The binder covers a largely helical patch, bordered by loops, on the N-acetylgalactosamine-specific IIB component of a PTS system. The helical part presents a phenylalanine among alanines and methionines, while the loops add polar and charged side chains.

Target sequence: MTQPNIVWTRIDERLLHGQIRITWGKHTEANLILVANDDAAEGPNAAFMQAGMKASAGGEYAVRFFSIQKTIDVIHKASPQQKVFILCNNPTDVARLVDGGVPITHCNVGNMHFHEGKRQIAKTVSVDQEDLEAFHRMVGRGVTCTVQNTPDQTPVNVIELAASA

Starting nanobody (VHH) sequence: EVQLVESGGGLVKPGGSLRLSCAASGFAVSTHTTAWFRQAPGKEREFVSAILLGGEIVYVDSVKGRFTISRDNAKNSLYLQMNSLRAEDTAVYYCAASPYNPSSYKDLDYWGQGTLVTVSS

Computed backbone of the complex, before any changes:
């Protein structure tokens, strides 16, 4: 069985927004954006979230909204022609995908906003203990986790940033 | 100062109708995503309907065919016409707005105080 072609996996608290279309979507040459998020797929606000995110994609990409579990269940059925860009809004959900056997080798950390109880480790990234545990779980599975908000920036190891912050 | 003020809530029997209004000040409704949310006791706030940037109208499935969202740019107001009301529509209804299309209700910038709708025999 062929592995799915996952061209990028990104944590962005805003999920799918216009800058992803303009920058990362072009950079990765993705043709399918998979928003892997329980609230966006099945929550009480799913219709609102999906409509807003589809509008941000500007009609340029196929967009899918799956729960984390459905992503795990179906990702290996992706066609070879699908260049899949996975979006999650927190590192715990990416760790769930990795634990579930989704073949992610690199996790891009883009945007994790400051909230009470988090500490800032980079301009666009704040973390709490749950976030750090998720990153350690992913790294323990062989996943490289790097902070990089735009494609022209140098990626920086998220664990190293958290240790020095 | 940005304000959103809801009105039009009340007590109505199942099958009845209500029209909610939301008067906006401090911004033009035509330049914002504008939306209605509702919150029943003990439940999370949930999406009802929105007019997105660009004019697209979205409804949650449970209200399609019964509720109609609209806005009046001259009066700078958002409306929700609610027909065929059911007991499960009982909630506090909130008007909300943001200058962009947010991916979550938690990212909406402005919220009203809410207006109570009770649907009861």
């Amino acid at each position: 069985m062929t592995q799915p072609n996952i061209v990028w996996t990104r944590i962005d608290e805003r999920l799918l927004h216009g800058q992803i279309r303009i920058t990362w979507g072009k950079h990765t040459e993705a043709n399918l954006i998979l928003v892997a998020n329980d609230d966006a797929a099945e929550g009480p606000n799913a219709a609102f979230m999906q409509a807003g995110m589809k509008a941000s994609a500007g009609g340029e990409y196929a967009v899918r909204f799956f729960s984390i579990q459905k992503t795990i269940d179906v990702i290996h059925k992706a066609s070879p022609q699908q260049k899949v860009f996975i979006l999650c809004n927190n590192p715990t959900d990416v760790a769930r995908l990795v634990d579930g056997g989704v073949p992610i080798t690199h996790c891009n950390v883009g945007n994790m906003h400051f909230h009470e109880g988090k500490r800032q480790i980079a301009k666009t990234v704040s973390v709490d203990q749950e976030d750090l545990e998720a990153f350690h779980r992913m790294v323990g599975r062989g996943v490289t986790c790097t902070v990089q908000n735009t494609p022209d920036q140098t990626p920086v190891n998220v664990i190293e940033l958290a240790a020095s912050a | 100062e940005v304000q959103l003020v809801e009105s039009g809530g009340g007590l109505v029997k199942p099958g009845g109708s209500l029209r909610l209004s939301c008067a906006a000040s401090g911004f033009a409704v035509s330049t914002h995503t504008t939306a209605w949310f509702r919150q029943a006791p003990g439940k999370e706030r949930e999406f009802v309907s929105a007019i997105l940037l660009g004019g697209e109208i979205v409804y949650v499935d449970s209200v399609k065919g019964r509720f109609t969202i609209s806005r009046d740019n001259a009066k700078n107001s958002l409306y929700l016409q609610m027909n065929s009301l059911r007991a499960e529509d009982t909630a506090v209804y909130y008007c909300a707005a943001s200058p962009y299309n947010p991916s979550s209700y938690k990212d909406l910038d402005y919220w009203g105080q809410g207006t109570l709708v009770t649907v009861s025999s």

Residues are numbered sequentially along each chain, not by an antibody scheme. All structures are computed, and every change in binding is a model's assessment of the interface rather than a measurement.

In the starting design, target F48 is surrounded by the binder's framework residues F37 and F47, A50 of CDR2, and P102 and L108 of CDR3. Binder L52 and V58 cover target A51, while binder R45 and F47 make backbone hydrogen bonds to target N45. Binder S103 reaches the target loop at R14.

## Variant 1: L52F and S103Q

L52F in CDR2 and S103Q in CDR3 together weaken predicted binding. Where L52 touches only target A51, the phenylalanine also reaches F48 and G52. Q103 stays against target M53 but trades the serine's hydrogen bond to the R14 backbone for one to S56. Binder Y105 also loses contact with target N45. The lost backbone bond may outweigh the additions, though neither mutation can be blamed alone. The starting design remains the running best.

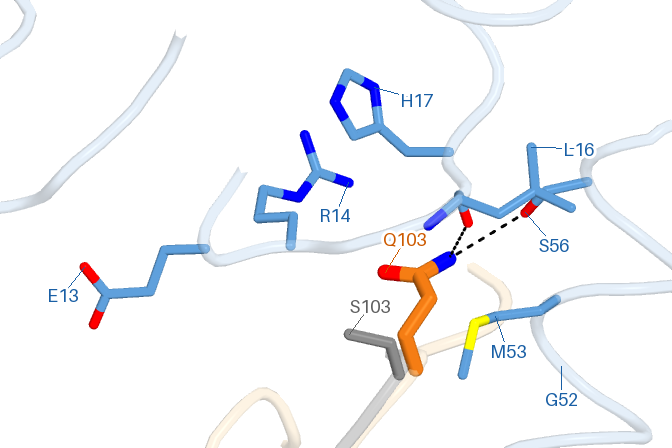
S103Q near target R14, M53 and S56, with the old side chain in gray, the new one in orange and target residues in blue. The close-ups each come from a single predicted structure, whose polar contacts are dashed; the text counts only contacts that most of the models share.

## Variant 2: L108S

With L108S in CDR3, predicted affinity is about the same, and the mutation is not kept. The leucine lies against target F48, whereas serine has no steady partner. Binder A35 comes into contact with F48, and binder R45 loses its hydrogen bond to target N45. The other residues around F48 may make up for the missing leucine.

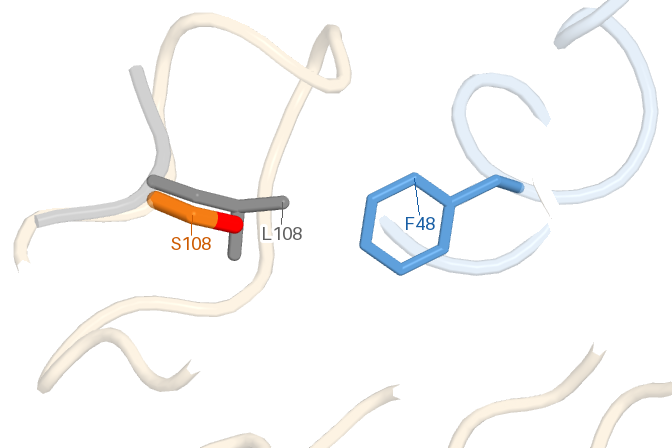
L108S beside target F48.

## Variant 3: V58N

Predicted affinity falls with V58N in CDR2, so valine stays. V58 rests on target A47 and A51, while asparagine only grazes A51. Alanine side chains offer an amide no hydrogen bonds, which probably makes a nonpolar residue the better neighbor.

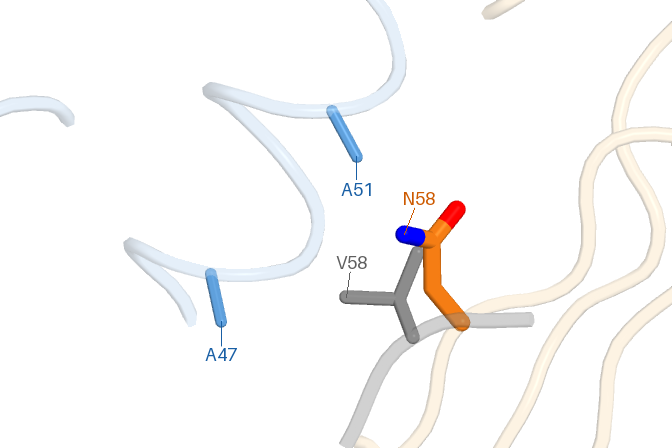
V58N facing target A47 and A51.

## Variant 4: D107F

D107F in CDR3 strengthens predicted binding and enters the running best. The aspartate has no steady contact with the target, but phenylalanine settles against E13 and R14 in a target loop. Although both are charged at their tips, their side chains have hydrocarbon stretches that an aromatic ring can cover, a likely source of the gain.

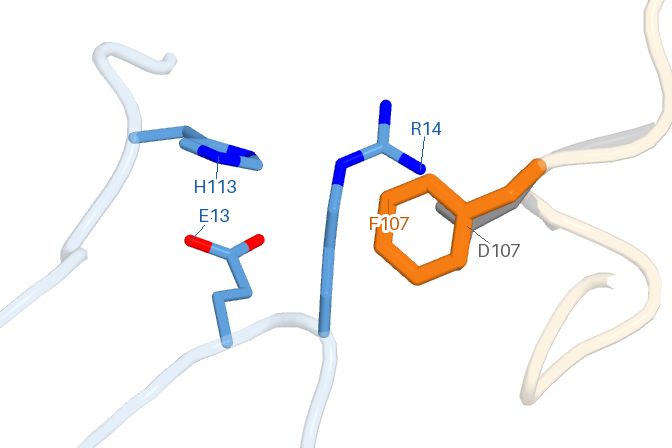
D107F with target E13, R14 and H113.

## Variant 5: S103F

S103F makes predicted binding far weaker and is set aside. The ring touches target R14, L15, M49 and M53, but it cannot make the serine's hydrogen bond to the R14 backbone. Binder F107 also loses contact with R14. As with glutamine in variant 1, a larger side chain comes at the cost of that bond, suggesting that this position suits a small hydrogen-bonding residue.

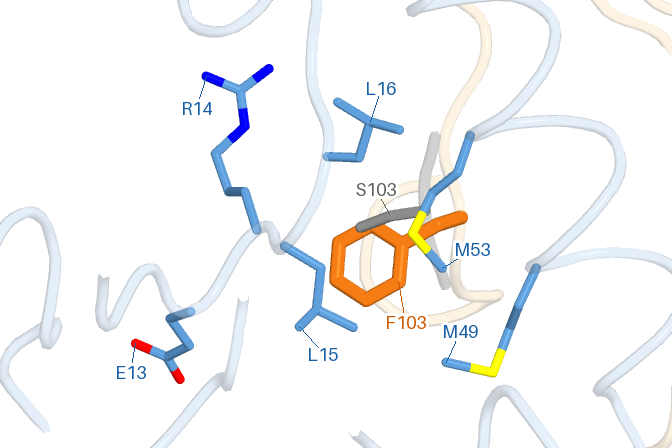
S103F among target R14, L15, M49 and M53.

## Variant 6: F107Y

F107Y leaves predicted affinity essentially unchanged, and the running best keeps phenylalanine. Instead of lying against target E13 and R14, tyrosine hydrogen-bonds to the E13 backbone and touches R14 and H113. The shared ring seems to be what counts, and the new bond may only repay the cost of taking the hydroxyl out of water.

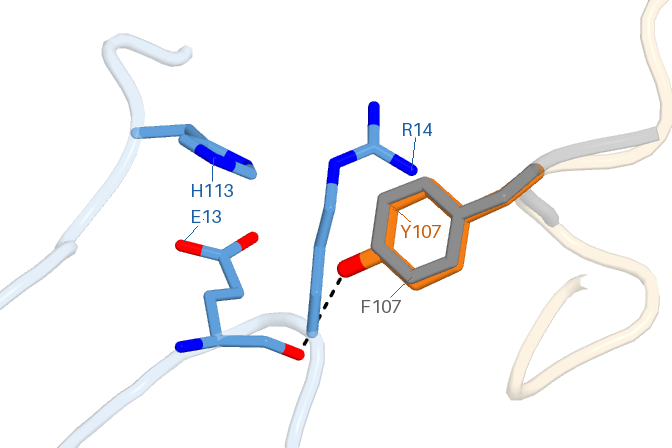
F107Y alongside target E13, R14 and H113.

## Variant 7: T33K

With T33K in CDR1, predicted affinity falls sharply, so threonine is retained. T33 only brushes target F48. Lysine makes fuller contact with it, while binder P102 loses its own. A long, charged side chain probably disturbs the nonpolar enclosure around that ring.

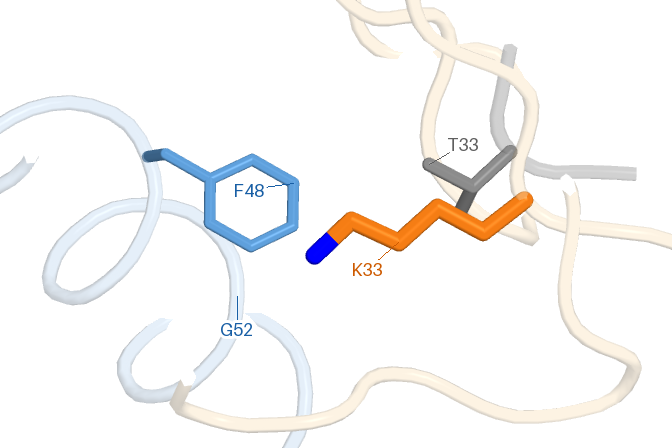
T33K near target F48 and G52.

## Variant 8: T31D and F107D

Combining T31D in CDR1 with F107D in CDR3 gives weaker predicted binding, and neither is kept. Position 31 has no steady target contact as either residue. At 107, the ring's contacts with target E13 and R14 shrink to a glancing touch on R14. This reverses variant 4 and could account for the decline, although an effect of T31D cannot be excluded.

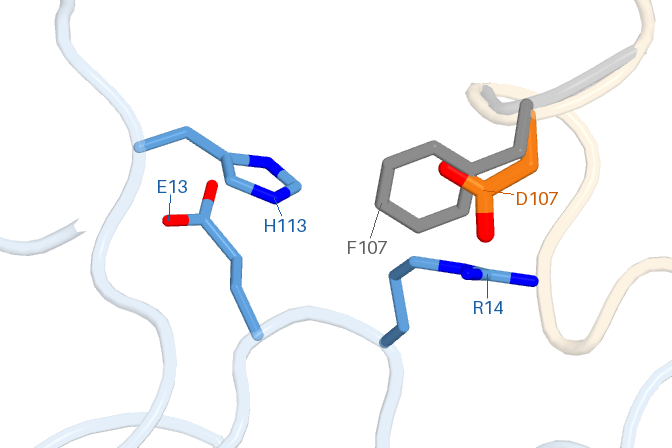
F107D next to target E13, R14 and H113.

## Variant 9: T34L and N101I

T34L in CDR1 and N101I in CDR3 raise predicted affinity, and both join F107 in the running best. Position 34 has no steady target contact before or after. N101 touches target A55, and isoleucine extends this to G52, while binder S104 gains contact with target M49. Glycine and alanine leave a shallow helical surface that plausibly suits a branched nonpolar side chain. L34 might instead help from within the nanobody, so the credit stays with the pair.

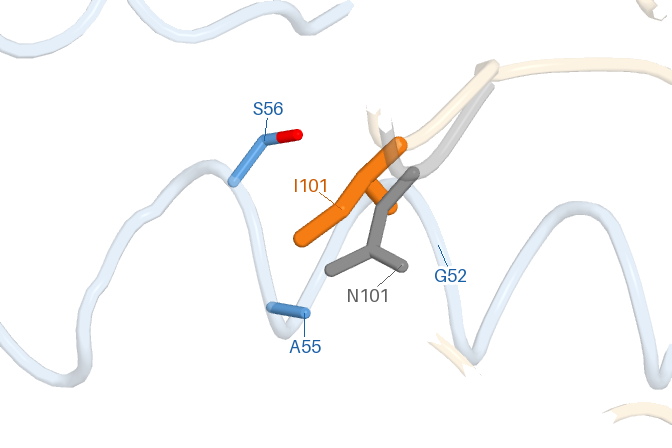
N101I beside target G52, A55 and S56.

## Variant 10: F107L

Predicted binding is much weaker with F107L, which is not carried forward. Leucine keeps the contact with target R14 but not the one with E13, and binder S104 parts from target M49. Since tyrosine is tolerated here, the position appears to need a broad aromatic face, with hydrophobicity alone falling short.

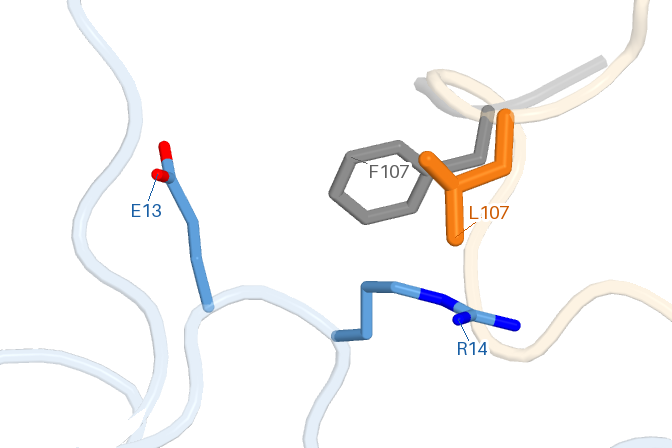
F107L with target E13 and R14.

## Variant 11: A50W

A50W in CDR2 brings a large fall in predicted affinity, and alanine stays. A50 sits directly against target F48. With tryptophan, the model finds no reliable arrangement, so there are no new contacts to interpret. The simplest inference is that the bulky indole takes up room that F48 needs.

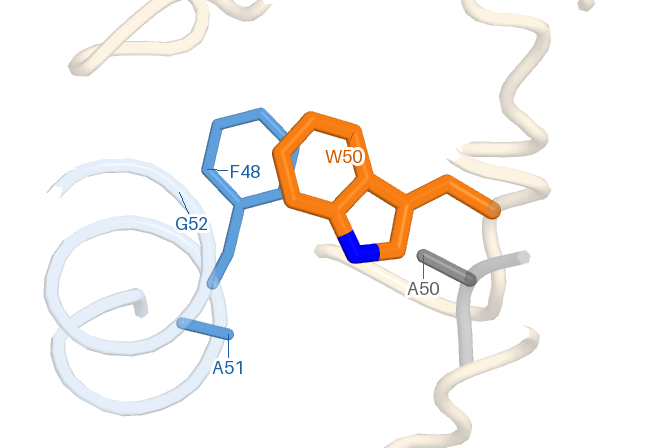
A50W near target F48, A51 and G52.

## Variant 12: Y105E

With Y105E in CDR3, predicted affinity rises, and this variant becomes the running best. Before the mutation, the tyrosine touches target N45 and F48. Glutamate gives up F48 but stays against N45 and adds a hydrogen bond to it. A carboxylate is a good acceptor, and that polar pairing may be worth more than another contact with the already well covered F48.

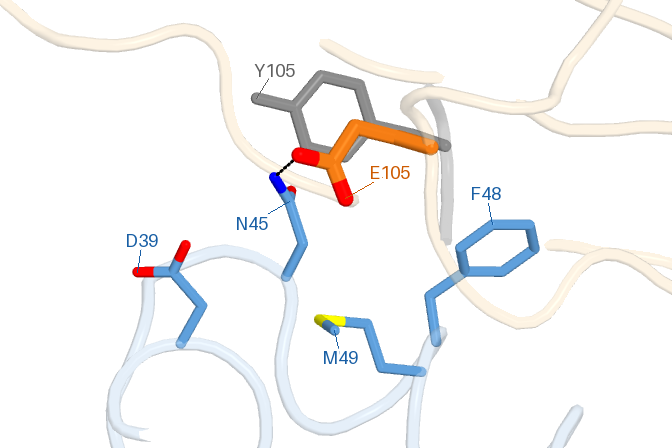
Y105E among target D39, N45, F48 and M49.

## Variant 13: L52N and F107L

Pairing L52N with F107L lowers predicted affinity, so the running best is unchanged. L52 rests on target A51, whereas asparagine only skims A51 and G52. F107, which now reaches target E13, R14 and H113, gives way to a leucine that touches R14 alone. Variant 10 suggests that F107L could explain the loss by itself, which leaves the share of L52N uncertain.

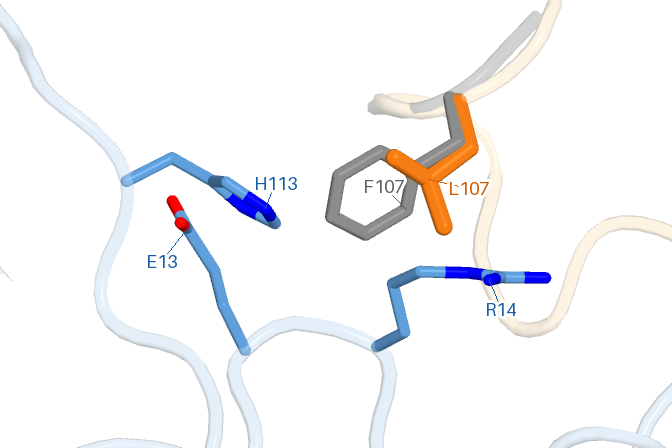
F107L beside target E13, R14 and H113.

## Variant 14: H32Y

Predicted binding holds roughly level with H32Y in CDR1, and histidine is kept. Neither side chain has a steady contact with the target, consistent with a position outside the interface.

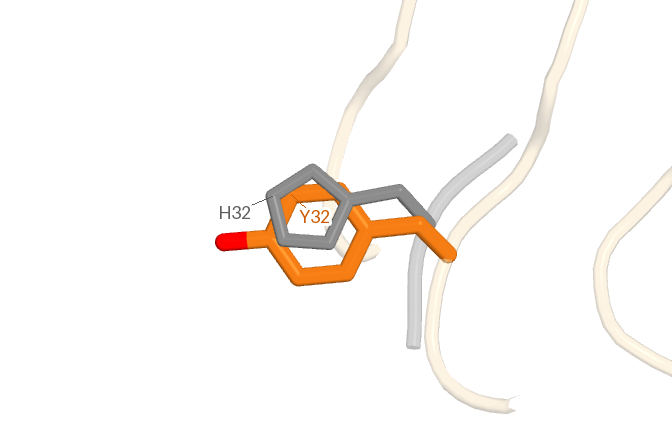
H32Y, with no target residue close enough to be drawn.

## Variant 15: S104W

S104W in CDR3 weakens predicted binding and is left out. Serine touches only target M49, while tryptophan also reaches L15, D39 and N89. The wider contact does not explain the loss, though pressing a large ring against polar D39 and N89 could deprive them of water.

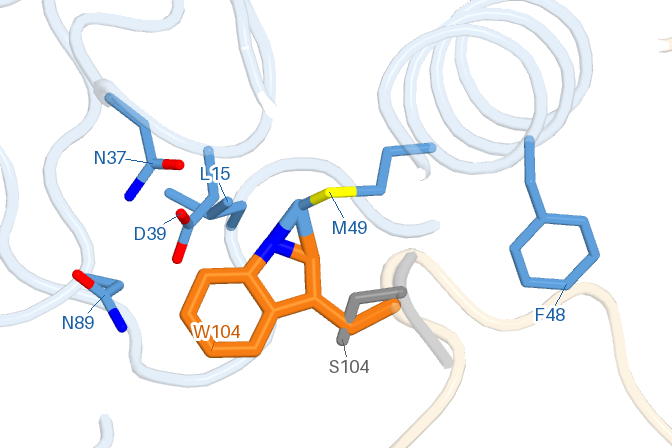
S104W among target L15, D39, M49 and N89.

## The overall best design

The best design is variant 12, which carries T34L, N101I, Y105E and D107F. Its predicted binding is far stronger than that of the starting design, and its interface is modelled with confidence.

Final sequence: EVQLVESGGGLVKPGGSLRLSCAASGFAVSTHTLAWFRQAPGKEREFVSAILLGGEIVYVDSVKGRFTISRDNAKNSLYLQMNSLRAEDTAVYYCAASPYIPSSEKFLDYWGQGTLVTVSS

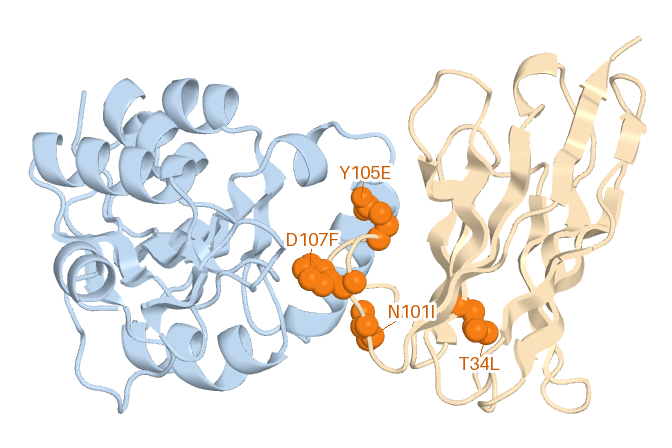
The whole final complex, with the target in pale blue, the binder in pale orange and side chains that differ from the start as orange spheres.

## What this target wants from a binder

The predictions favor a nonpolar enclosure for target F48, built from binder F37, F47, A50, P102 and L108. Position 50 appears to need a small side chain, while 108 tolerates serine. Further along the target helix, they favor nonpolar cover for A51, G52 and A55. The evidence is clearest for binder V58, since positions 52 and 101 change only alongside other mutations.

At the target's loops, the predictions favor an aromatic ring at binder 107 against E13 and R14, serine at 103 to bond with the R14 backbone, and glutamate at 105 to bond with N45, which the backbone of binder F47 also holds.

They disfavor bulky aromatics at binder 50, 103 and 104, lysine at 33, asparagine at 58, and leucine or aspartate at 107. Touching more of the target is not enough: the large rings at 103 and 104 both widen contact and still lower predicted affinity.